Engineer: The target is the glutathione S-transferase TCHQD from Arabidopsis thaliana: MQLYHHPYSIDSQRVRLALEEKGIDYTSYHVNPITGKHMDPSFFRMNPNAKLPVFRNGSHIILDTIEIIEYLERIAEVSSGIEDATFNREVVEWMRKIREWESKLFTLAHIPDNRRLYVSKFLRMVVIARMAESPDLASAYHRKLREAYDTEDKLKDPGALRRSKDHLLRLLDEVETKLEGTTYLAGNEFSMADVMLIPVLARLSLLDLEEEYISSRKNLAEYWALVRRRPSYKKVIGRYFNGWRKYATLVKTWMFVRVRSLLRKY

The starting nanobody is: QVQLQESGGGLVQPGGSLRLSCAASGFTFSSYAMNWVRQAPGEGREWVSSIHFFGGHTYYADSVKGRFTIARDNVKNTLYLLMDSLKSDDTAVYYCARDWRYSNNWKPEFDSWGQGTQVTVSS

This is the structural model for those sequences.
């Protein structure tokens, strides 16, 4: 089983948490979206949406996060012969609710304008170059270019940003209420509902927003402390959120973009 | 709240064709696996076909494989069953059924049903 992912992608973290919690062995391939490698023609033919994660088991390629999780549940049931009672209707309903929140728009709104514009401009240049190099894929690359411009337009719309924040607040209020009665989101046992939620909380921590969104909610704060002790969290998320690795990733990305710009005369 | 309304049933001769439709409302249709299930007179319910939330993966009971085609339109929130080469054995009430999952599990578990549409294959 192979996973193409990036350590800071919410959906990549969701699939890796699911794999670790189930004890499923996989080969990890890092793809950095900022470098534009997810737009390379060979990767794009396998994954025309150019999104992470990409899960592969032999000839089976699965691109949707929830479809990957449901596949892992199926494999675990076949292998063990035992249906997992912690994967049920309530869990999938939580997964739907959590998935509906637009994390990309929210994240970009909290990055300084100069950095988001610089990276976005580079990625658009990569897409345009790939369209010229691979005419058979040009229509798909054009869709990706349009998606990039659409996101930039939403970042200029205060109504869209407000709606994303309000959605997150409503989601976290519903989670806070649920956690009054249960240890984990869908009951007293860890489930795939928690796998979907934890990367959202980790993203808030990465953006220095814990106090505003997490600490203000007693039950959610206790939950957040609890789930960070799990071995799966430490391996998938905690390892990459320490200052040294985060700093090294930022410096490496900055150097890559600067060298490319100088070599192309811009 | 969840509403599933089948249509397109009727009387058809052996070897004929029908197209069933199921209009869905009250839920996010594109987030659920969908199914067709039939019940012949005096018999239990028989699973016929399943389709994943995105429409790319389809499954059929052996009795209908090669003759029936399941499809979905996530813009119109509609499920379809295209039935060709109909036999008298296909006479049944056909139900649209929702699974609570995004993808078909090989053990489908239905949480919502339509009222059904009658298909009668008779000369």

Analyst: All structures and binding effects discussed here are computed predictions, not measurements.

Engineer: Numbering sequentially along each chain, what does H52Q do in the binder's CDR2?

Analyst: H52 only grazes target E67. The mutant is inferior by the score, so the starting design remains the reference, our best so far. No reliable pose emerges, though a longer, more flexible side chain may fit poorly here.

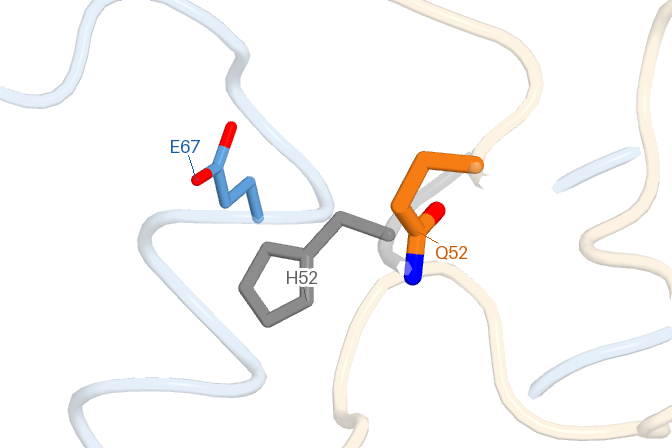
H52Q beside target E67, with the old side chain gray, the new one orange and the target blue. Dashes in these pictures mark polar contacts in a single prediction; the text follows the consensus of the predictions, so the two can differ.

Engineer: What about N104E, in CDR3?

Analyst: N104 has no lasting contact with the target. The predicted loss is large, and the binder cannot be placed with confidence. Neighboring binder residues engage target E70, so the added negative charge may be repelled.

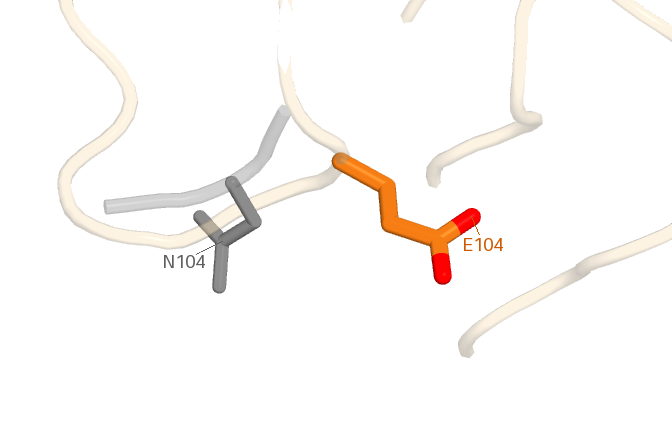
N104E, with no target residue near enough to draw.

Engineer: And W100V in the same loop?

Analyst: W100 lies against target F87, N88, R89 and V92, with a backbone hydrogen bond to R96. Valine underperforms badly in silico and yields no trustworthy pose. It is probably too small to cover the surface that the broad indole ring spans.

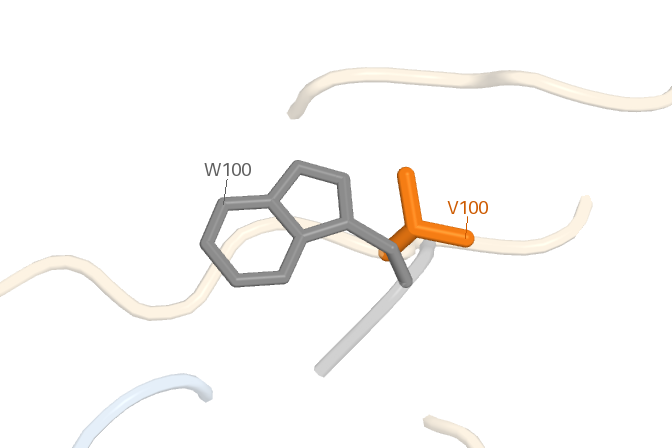
W100V, with the old binder laid onto the new pose and no target residue close enough to show.

Engineer: How does H52N compare?

Analyst: It replaces the histidine that brushes target E67, and gives a predicted gain, becoming the reference. Asparagine touches E67 just as lightly, so contacts do not explain the difference. Given the glutamine result, a compact polar side chain may fit best.

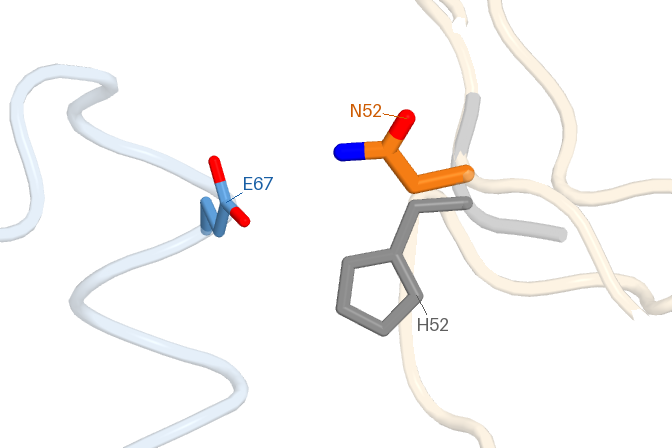
H52N shown with target E67.

Engineer: With N52 in place, what does F53Y do?

Analyst: F53, in CDR2, rests on target D64. The score is essentially unchanged, and the reference stands. Tyrosine hydrogen-bonds to target D64 and the E67 backbone, and sits against D64 and I66. However, binder R101 leaves target E70 and binder K107 loses its salt bridge to target E77, which may cancel the benefit.

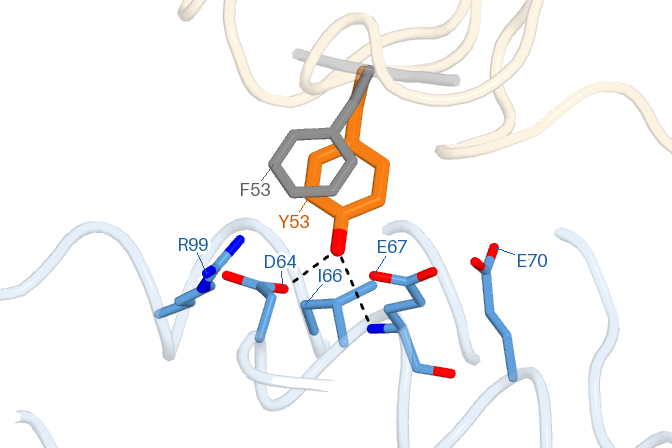
F53Y among target D64, I66, E67, E70 and R99.

Engineer: What happens with W106H in CDR3?

Analyst: W106 leans on target R74. The predicted effect is neutral, so tryptophan stays. Histidine finds no stable partner. Binder F53 and F54 gain packing on target I66 and E67, while binder W100 loses target F87, and binder R101 and Y102 lose contacts with target E70. These shifts plausibly balance.

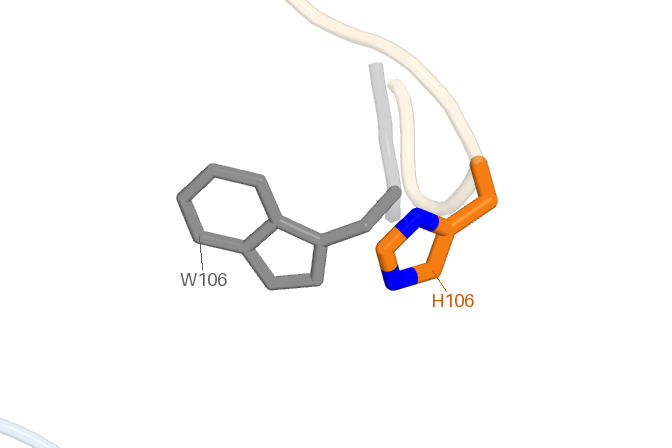
W106H, with the old binder superposed on the new pose and no target residue within drawing range.

Engineer: And N52R?

Analyst: N52 makes only glancing contact with target E67. Arginine is far inferior by the score, with no dependable pose. Although its charge complements glutamate, it probably needs too much room, consistent with the short asparagine leading histidine and glutamine.

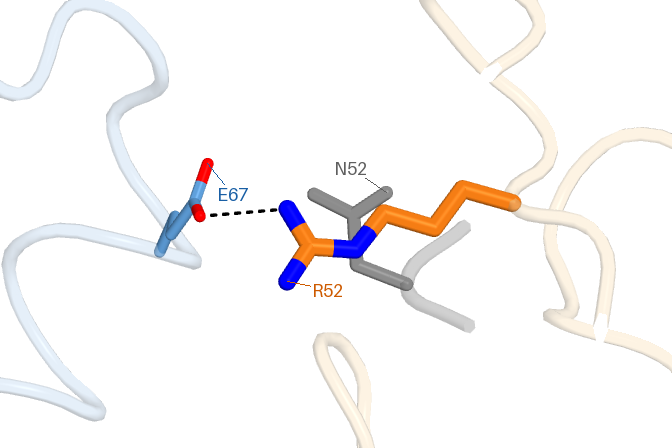
N52R near target E67.

Engineer: What does F54G do in that loop?

Analyst: F54 scarcely reaches target E67. The mutant ties with the reference in silico and is not kept. Glycine holds no steady contact. Elsewhere, binder S103 and N105 gain hydrogen bonds to target E67 and R74, and binder W106 meets target E70, while binder D111 loses packing on target R89. The ring appears dispensable.

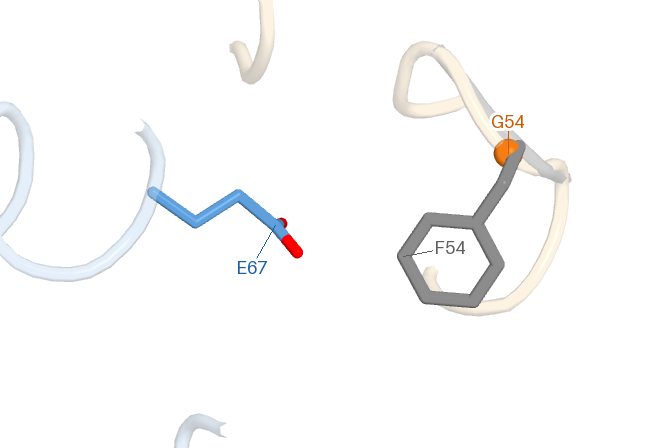
F54G alongside target E67.

Engineer: And F54S at the same position?

Analyst: The same marginal contact with target E67 is at stake. The predicted effect is slightly positive, making H52N/F54S the reference. Serine has no persistent target contact either, so the cause is unclear. A small polar group may suit a largely exposed position without adding glycine's flexibility.

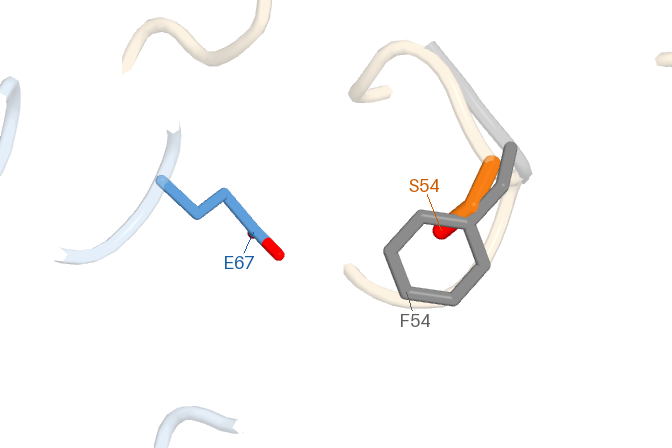
F54S shown with target E67.

Engineer: How does W106D fare?

Analyst: W106 still rests against target R74. There is no clear predicted change, and the reference holds. Aspartate forms a salt bridge with R74, and binder Y32 gains a hydrogen bond to target R96. Possibly offsetting this, binder K107 now sits near the similarly charged R74, and binder S103 loses packing on target E67.

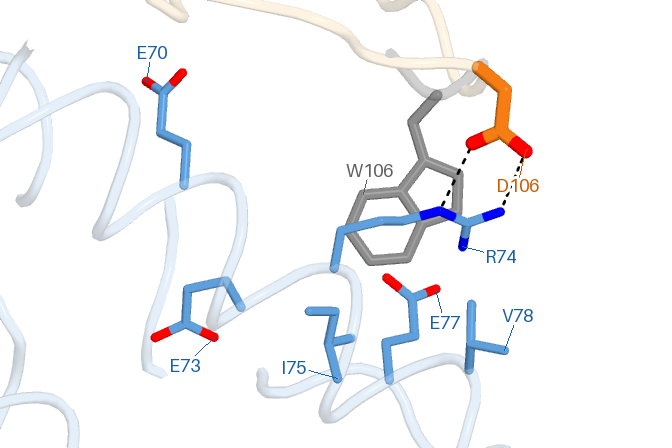
W106D among target E70, E73, R74, I75, E77 and V78.

Engineer: What about N105Y, next door?

Analyst: N105 just skims target R74. Tyrosine outperforms it in silico, and H52N/F54S/N105Y becomes the reference. Y105 lies against target E67, E70, Y71 and R74, with a hydrogen bond to E67 and a backbone hydrogen bond to R74. Binder S103 shifts its packing from target E67 to E70, binder W106 reaches target F87, and binder R101 leaves target E70. The ring likely helps by covering helix surface that asparagine leaves unused.

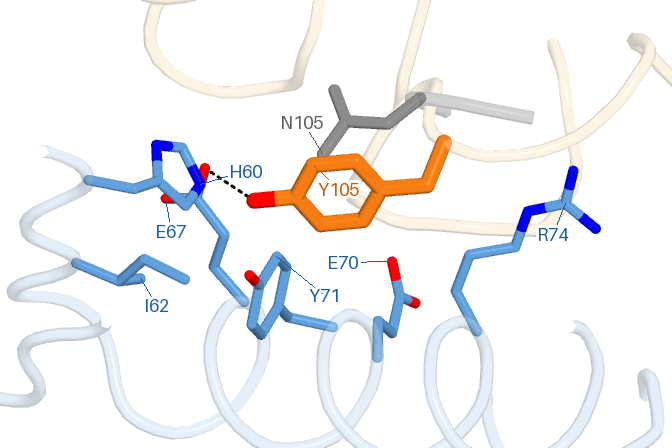
N105Y with target H60, I62, E67, E70, Y71 and R74.

Engineer: Back in CDR2, what does F53A do?

Analyst: F53 now contacts target D64 and E67. Alanine is slightly superior by the score and joins the reference. Binder A53 and S54 form backbone hydrogen bonds with target E67, the S54 hydroxyl bonds to it too, and N52 settles against it. Binder H57 and Y105 give up their E67 contacts. Removing the ring, which tyrosine retains, may let the loop close around that carboxylate.

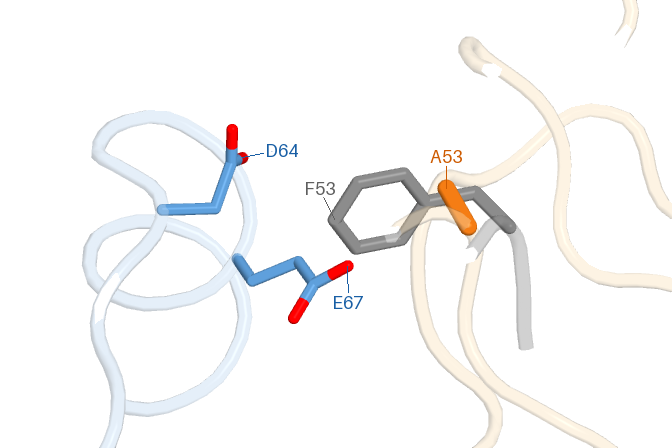
F53A beside target D64 and E67.

Engineer: And Y102W in CDR3?

Analyst: Y102 nestles against target I66, V92 and R96, with a backbone hydrogen bond to E70. The substitution brings a predicted loss, so tyrosine stays. Tryptophan preserves those contacts and adds target E67, but binder Y105 comes away from target H60. The larger ring may nudge the loop out of its preferred fit.

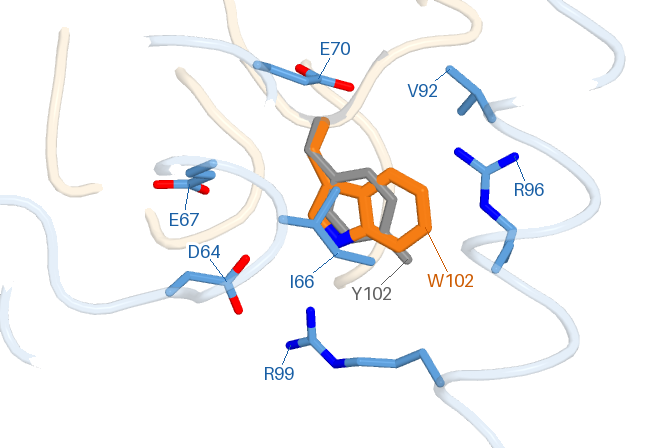
Y102W among target D64, I66, E67, E70, V92, R96 and R99.

Engineer: What happens with D111W?

Analyst: D111, in CDR3, is only in faint contact with target R89. The predicted effect is strongly negative, leaving the reference as it is. With no convincing pose, the reason is uncertain. Aspartate forms a salt bridge with R89 in the starting design, so its charge may still matter, or tryptophan's bulk may distort the loop's base.

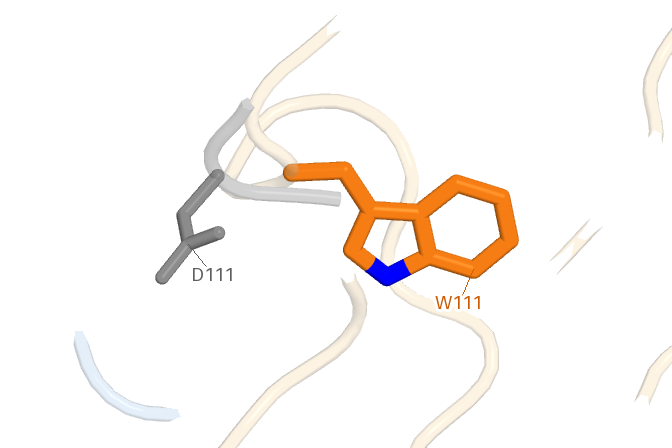
D111W, with the old binder overlaid on the new pose and no target residue near enough to appear.

Engineer: Which design ranks highest overall?

Analyst: H52N/F53A/F54S/N105Y, which is far superior to the start by the score and has a confidently predicted interface: QVQLQESGGGLVQPGGSLRLSCAASGFTFSSYAMNWVRQAPGEGREWVSSINASGGHTYYADSVKGRFTIARDNVKNTLYLLMDSLKSDDTAVYYCARDWRYSNYWKPEFDSWGQGTQVTVSS

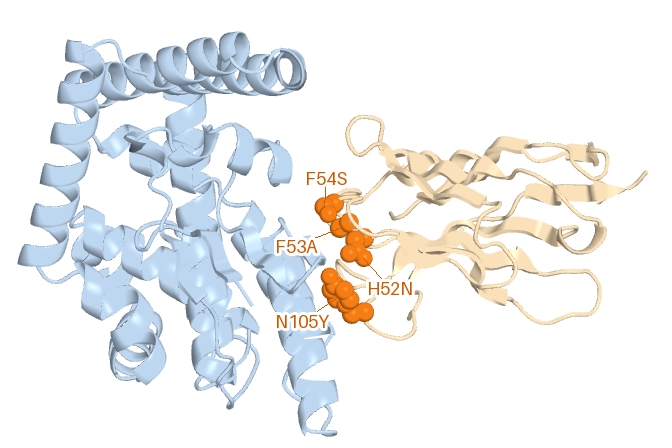
The whole final complex, with the target pale blue, the binder pale orange and the side chains of H52N/F53A/F54S/N105Y as orange spheres.

Engineer: So what does this target want from a binder?

Analyst: The predictions favor CDR3 aromatics spread over a mostly helical site. Binder W100 covers target N88, R89 and V92; binder Y102 fits against target I66, V92 and R96; and binder Y105 lies on target H60, Y71 and R74. Binder position 106 is more tolerant, accepting histidine or aspartate, at least before Y105 is present.

Hydrogen bonds to charged residues complete the modelled interface: binder S31 and Y32 hold target R96, and binder Y102 and S103 hold target E70. Around target E67, the preference is for small CDR2 residues, plainly for N52 and slightly for A53 and S54.

In the binder, the predictions argue against long side chains at 52, valine at 100, glutamate at 104, and tryptophan at 102 or 111. They also favor judging the interface as a whole, since a new hydrogen bond or salt bridge can bring no predicted gain when contacts elsewhere are lost.